The target is a Sel1 repeat family protein from Pseudoalteromonas.

Target sequence: MEKSQLDNSTSHDLEQQLLNVLEFVTAPINSEARLPETTDTAQAYKKGLYYLKEQSYPLAAKWIRLAAMSGDHKAQFYLGLLFVKGQGVPQSAFHGMAWLVLANSQGVSAAQEMIEQIKPHLSTKRIKDAQCYAATLYEQIHQLQFLSPE

Starting minibinder: SEEEERMERLAEALERISPEMAEKVSINRRIYEEAKRGGDPALTPAMMRALLRYLIEEAREILREARRRR

Predicted complex (target, then binder):
Amino acid sequence: MEKSQLDNSTSHDLEQQLLNVLEFVTAPINSEARLPETTDTAQAYKKGLYYLKEQSYPLAAKWIRLAAMSGDHKAQFYLGLLFVKGQGVPQSAFHGMAWLVLANSQGVSAAQEMIEQIKPHLSTKRIKDAQCYAATLYEQIHQLQFLSPE
Amino acid sequence: SEEEERMERLAEALERISPEMAEKVSINRRIYEEAKRGGDPALTPAMMRALLRYLIEEAREILREARRRR
């Protein structure tokens, strides 16, 4: 048994990813694939992070949710995590799955690890329903992109 | 644990990149520490890894932005 096989999604993989970042990759920056955020969305996200730092979870969830519904991919990732543990929102693996799936689909690949670990806690039907809900949220958020300032 | 110690070394390396990165690491440590106290303990290692992968991507963006400004 290769000792690194249990570590494919562990700290060894993360160390290699950090080394790649520190080598200052010359490849094109992929952040342009993400939905651009407005100043209002960025401010809501920053307020959410402030309240997370202050351990004011209900306020944090309020601002994080506002940013997530406005299309901020990082906020969608954090909102998913807040639902998984019930921090500032009712605990729900289902809602956590939906927001993490949405964040992952929009380039927050860090969500993928948590998605795979939540799956055993949900039935196959609940997983499909959460994926459908993520698609509904996507349509809801992106229906407004013709009307939204960028 | 040994995995936690390795992940802490990674977090320390990340926070040395910039003051902005240090703040993000601090926020994610608070999320992780609260998560350790509650919920299903089987999900705690996965959350630790997800938060660290997120921090690595944040570090990539910060370094990429610094390249654009030089």

All structures here were computed, and every gain or loss in binding is a prediction that has not been measured.

Round 1 made two swaps in the binder's second helix, S26E and R30A, and the pair was superior to the starting design by the score. S26 had made no steady contact with the target, whereas E26 lay against the target's K53 and formed a salt bridge with it. R30 had rested on that same lysine and hydrogen-bonded to its backbone; A30 instead made a backbone hydrogen bond to the target's Y57. Offering a lysine an acid in place of a like-charged arginine plausibly helped, though neither swap was tested alone. This variant became the working design.

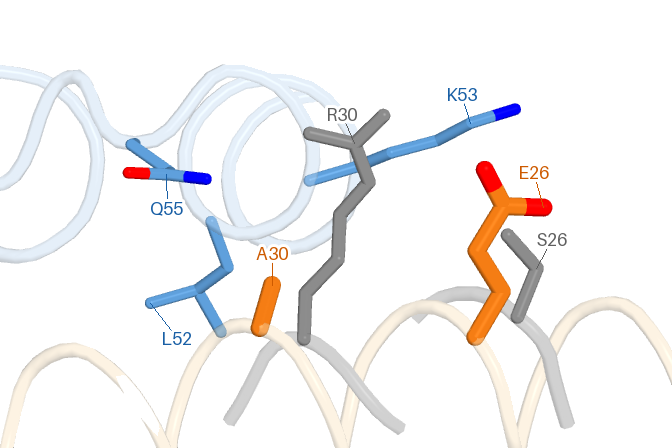
S26E and R30A beside the target's L52, K53 and Q55, with old side chains in gray, new ones in orange and target residues in blue. Throughout, dashed lines are the polar contacts of just the one model drawn; some don't hold up in repeat predictions, and the text doesn't count them.

Round 2 combined Y32L in the second helix with L43V in the third. By the model, the variant was far less likely to bind, and it had no reliable placement on the target. Y32 had lacked a steady contact, but L43 had nestled against the target's Q117 and H121. A shorter valine may have fallen short of them, or losing the tyrosine may have weakened the binder's own fold. Both swaps were dropped.

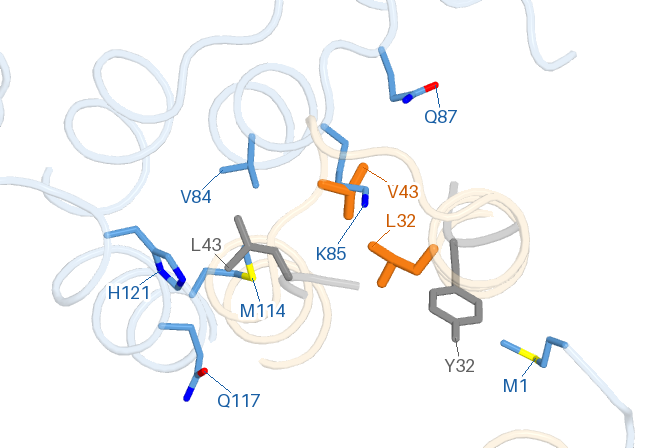
Y32L and L43V overlaid on the earlier pose, with the target's K85, Q117 and H121.

In round 3, A35S, at the end of the second helix, proved far inferior by the score and was discarded. A35 had sat against the target's K85 while hydrogen-bonding to it through the backbone. With serine, the model could not settle on a complex. The added hydroxyl may have been hard to accommodate in so close a fit, and serine also favors a helix less than alanine does.

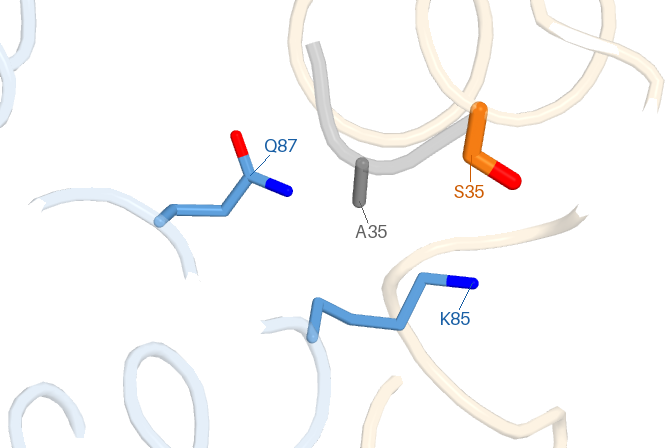
A35S overlaid on the earlier pose, with the target's K85 and Q87.

Round 4 tried T44A near the start of the third helix, which left the binder far less likely to bind, by the model. T44 had hydrogen-bonded to the target's K85, and alanine has no hydroxyl to offer a lysine. No trustworthy binding arrangement remained, suggesting that this small polar contact helped position the binder. The threonine stayed.

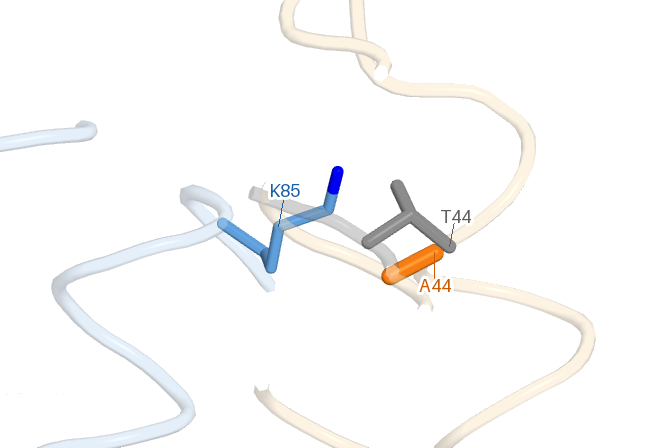
T44A overlaid on the earlier pose, with the target's K85.

The swap in round 5 was A13V, in the first helix. The score rated it far inferior, and it was set aside. A13 had no lasting contact with the target, so the interface does not explain why the variant's placement became uncertain. Valine branches close to the backbone and suits helices poorly, which may have disturbed the binder itself.

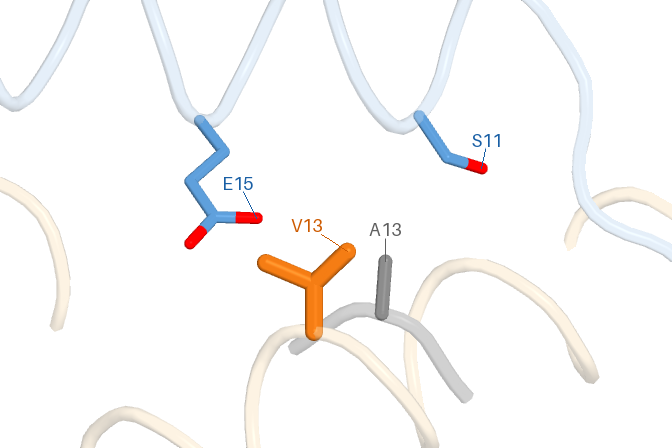
A13V overlaid on the earlier pose, with the target's S11 and E15.

Round 6 introduced K36W at the end of the second helix, and binding became far less likely, by the model. K36 had not engaged the target steadily, and the tryptophan variant gave no dependable complex. No lost contact accounts for this, although a large ring in place of a flexible, charged chain could have favored competing arrangements. K36 was retained.

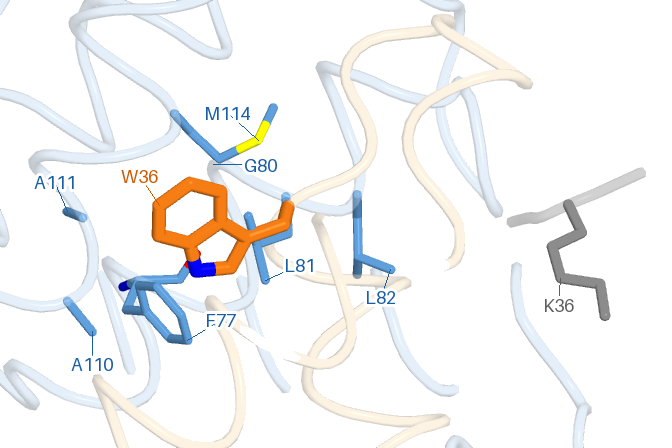
K36W overlaid on the earlier pose, with target residues including F77, L81 and M114.

Y32R and E33R, neighbors in the second helix, went in together in round 7 and were far inferior by the score. Neither original residue had a steady target partner, yet the model could no longer place the binder with confidence. The contacts offer no explanation; added positive charge in a helix already rich in arginine is one possibility. Neither swap was kept.

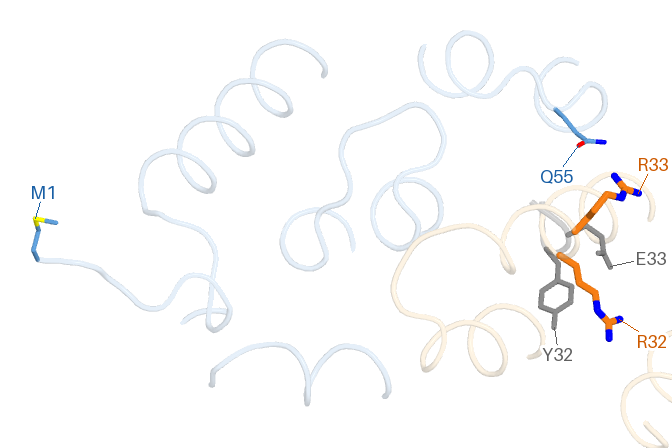
Y32R and E33R, with the target's M1 and Q55.

Round 8 tested K24L in the second helix. By the model, this binder was far more likely to bind. K24 had held no steady contact, and L24 only grazed the target's L49 and Y78, but the binder shifted its position. Its E20 gained a salt bridge to the target's R34, and its L63 came to rest on the target's V21 and I29. Removing a charge beside a hydrophobic patch may have allowed a better overall seating, since the leucine's own contacts seem too light to explain the gain. K24L joined the working design.

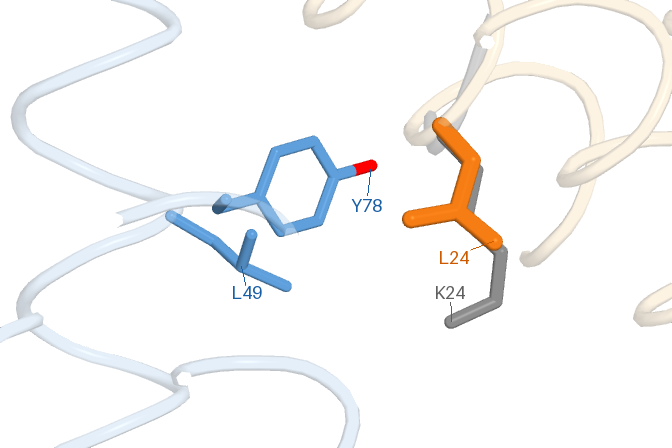
K24L beside the target's L49 and Y78, with the old binder overlaid on the new pose.

Round 9 placed tryptophans in the second and third helices, with E26W and Y54W. The result was far inferior by the score, had no reliable pose and was rejected. E26 had leaned on the target's K53. Y54 had been surrounded by the target's K74, F77, Y78 and V108, with a hydrogen bond to its Y45. A double ring may have been too large for that pocket, although this round could not separate the two swaps.

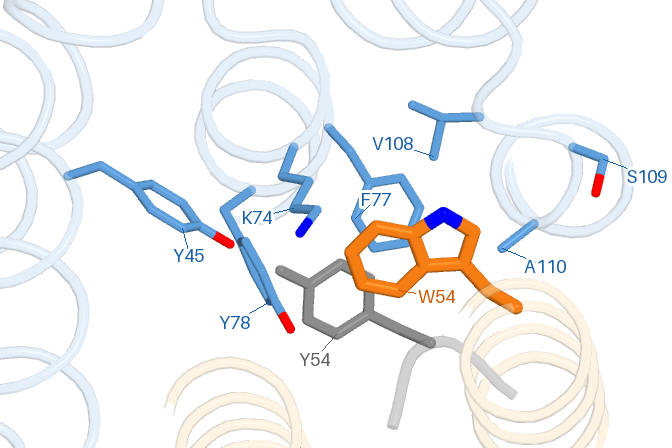
Y54W among target residues including Y45, K74, F77, Y78 and V108.

In round 10, the second-helix swap E23R made the binder far less likely to bind, by the model. E23 had formed a salt bridge with the target's K53 in the starting design, though by now it only brushed that residue. Arginine brought a positive charge toward the lysine, and repulsion may be why no convincing complex emerged. The glutamate remained.

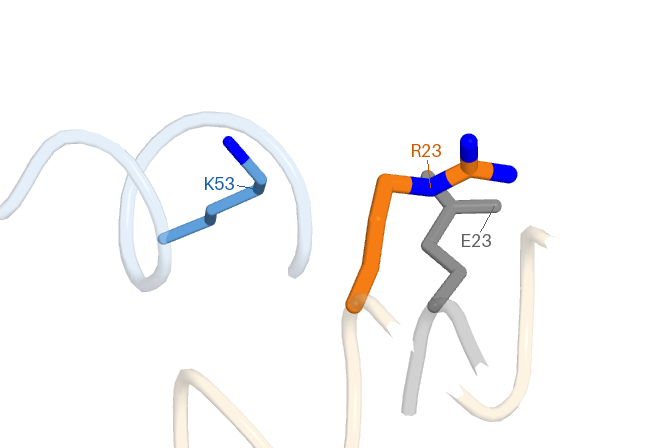
E23R and the target's K53.

Round 11 changed the third helix with M47Q and E61K, a combination far inferior by the score. M47 had lain against the target's L81 and K85, and E61 had formed a salt bridge with the target's K74. Glutamine made a hydrophobic contact polar, while lysine turned an attraction into a likely repulsion. Either could have left the binder without a well-defined position, and both were abandoned.

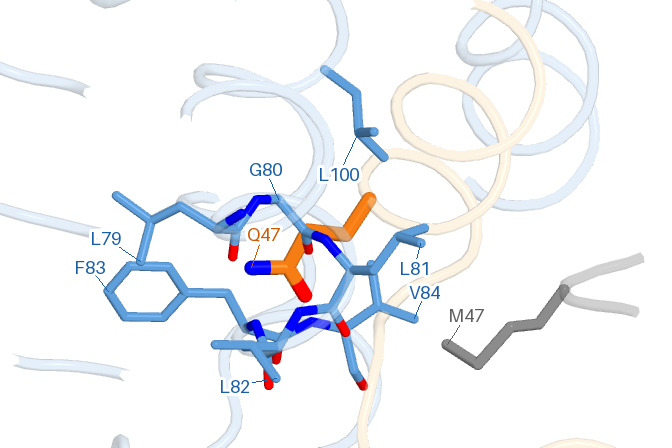
M47Q overlaid on the earlier pose, with target residues including L81, L82 and V84.

Round 12 paired L24F with G39W, the latter in the loop between the second and third helices. The model judged this variant far less likely to bind and could not place it reliably. L24 had lightly touched the target's L49 and Y78, and G39 had just reached the target's K85. Phenylalanine may have crowded the first site, or the loop may have needed a backbone shape that glycine adopts most easily. The working design was unchanged.

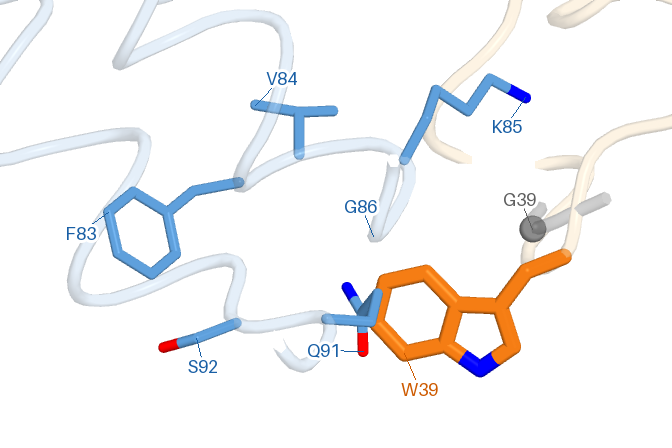
G39W overlaid on the earlier pose, with target residues including V84, K85 and G86.

Round 13 combined S18L, in the loop after the first helix, with E26W. This was inferior by the score and was not adopted. S18 had rested on the target's I29, but L18 found no steady partner. W26 still lay against the target's K53, though without a charge to complement it. The binder shifted, with its M7 losing the target's S11 and L14, and its L10 also losing that leucine. Because a complex survived with W26 here, Y54W looks the likelier source of the larger loss in round 9.

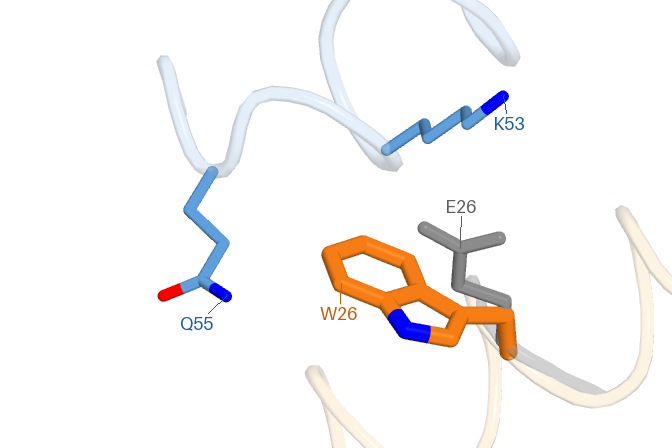
E26W beside the target's K53 and Q55.

E3P, near the start of the first helix, followed in round 14 and was less likely to bind, by the model. Both glutamate and proline only skimmed the target's S11, so the differences lay elsewhere. The binder's R53 gained a salt bridge to the target's E113, but its E20, Y54 and L63 lost their contacts with the target's R34, V108 and V21, respectively. How the proline produced such distant changes was unclear. E3 was kept.

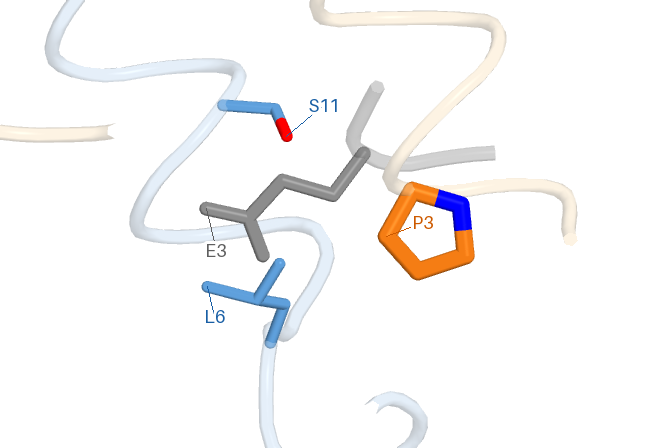
E3P with the target's L6 and S11.

Round 15 made the single swap L43M, which the score found far inferior. The leucine had fitted against the target's Q117 and H121, whereas the methionine variant had no dependable placement. Methionine is also hydrophobic, but it is unbranched and more flexible. Together with the valine in round 2, this suggested that the site depended on leucine's particular shape, and L43 stayed.

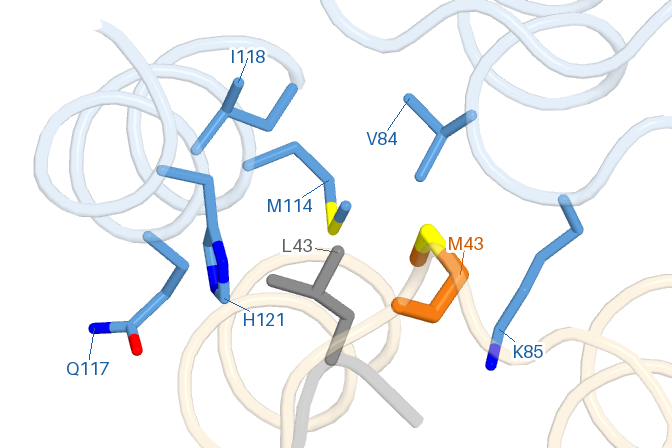
L43M overlaid on the earlier pose, with target residues including M114, Q117 and H121.

With A30V in round 16, the binder was far less likely to bind, by the model. V30 kept the alanine's contact with the target's Q55 but not its backbone hydrogen bond to the target's Y57. The binder's E20 also parted from the target's R34, and its L63 from the target's V21. Branching so near the backbone may have prevented the helix from approaching closely. A30 was retained.

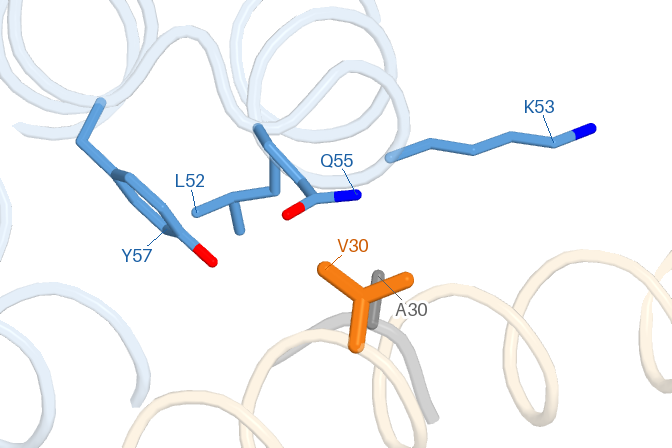
A30V with the target's L52, K53, Q55 and Y57.

Round 17 brought together E34N in the second helix and Y54F in the third, and the pair was far superior by the score. N34 kept the glutamate's contacts with the target's Y57 and Q87 and added a hydrogen bond to Q87. F54 gave up the hydrogen bond to the target's Y45 but remained among its K74, F77, Y78 and V108. The binder's M47 also regained contact with the target's M114. A neutral amide may have suited Q87, and a plain ring the largely hydrophobic pocket, but their separate contributions are unknown. Both swaps were carried forward.

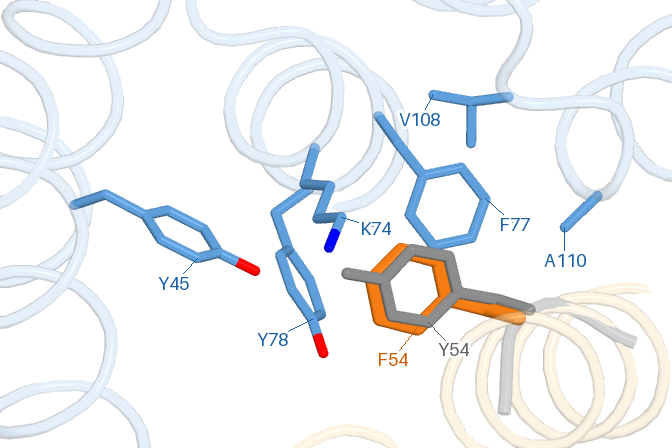
Y54F among target residues including Y45, K74, F77, Y78 and V108.

The round 17 design was the best overall, carrying K24L, S26E, A30 from the R30A swap, E34N and Y54F. It was far superior to the start by the score, and its interface was predicted with confidence.

Final minibinder: SEEEERMERLAEALERISPEMAELVEINRAIYENAKRGGDPALTPAMMRALLRFLIEEAREILREARRRR

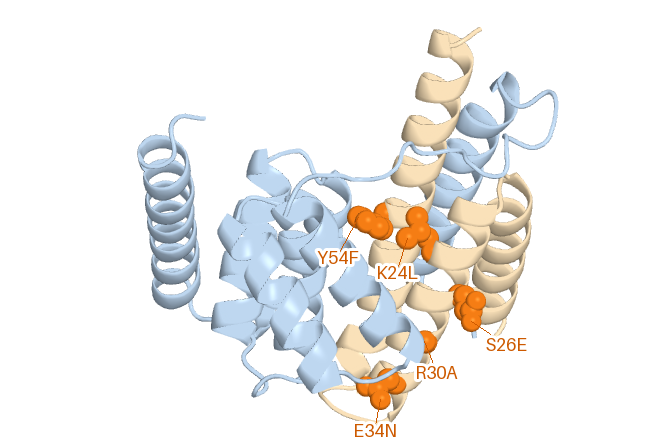
The final complex, with the target in pale blue, the binder in pale orange and side chains that differ from the start as orange spheres.

For this target, the predictions favor hydrophobic side chains of closely matched size along the binder's helices. Binder position 54 suits a single aromatic ring against the target's F77, Y78 and V108, with no apparent need for a hydroxyl. The binder's L43 meets the target's Q117 and H121, its M47 covers L81 and M114, and leucine is preferred to lysine at binder position 24. The binder's M7, L10, L14, I56 and L63 line the target helix bearing L14, L18 and V21, while its I27 and I31 cover the target's L49, L52 and Y78, although these binder positions were never varied.

Around that core, the predictions favor answering the target's lysines: glutamates at binder positions 23 and 26 for K53 and at 58 and 61 for K74, and the T44 hydroxyl and nearby backbone for K85. Binder R49 and R53 complement the target's D13 and E113, and N34 offers an amide to its Q87. Alanine is favored at binder positions 13, 30 and 35. The predictions argue against positive charges facing those lysines, branched residues or serine in place of those alanines, and added bulky rings, even at positions that seem to make no contact.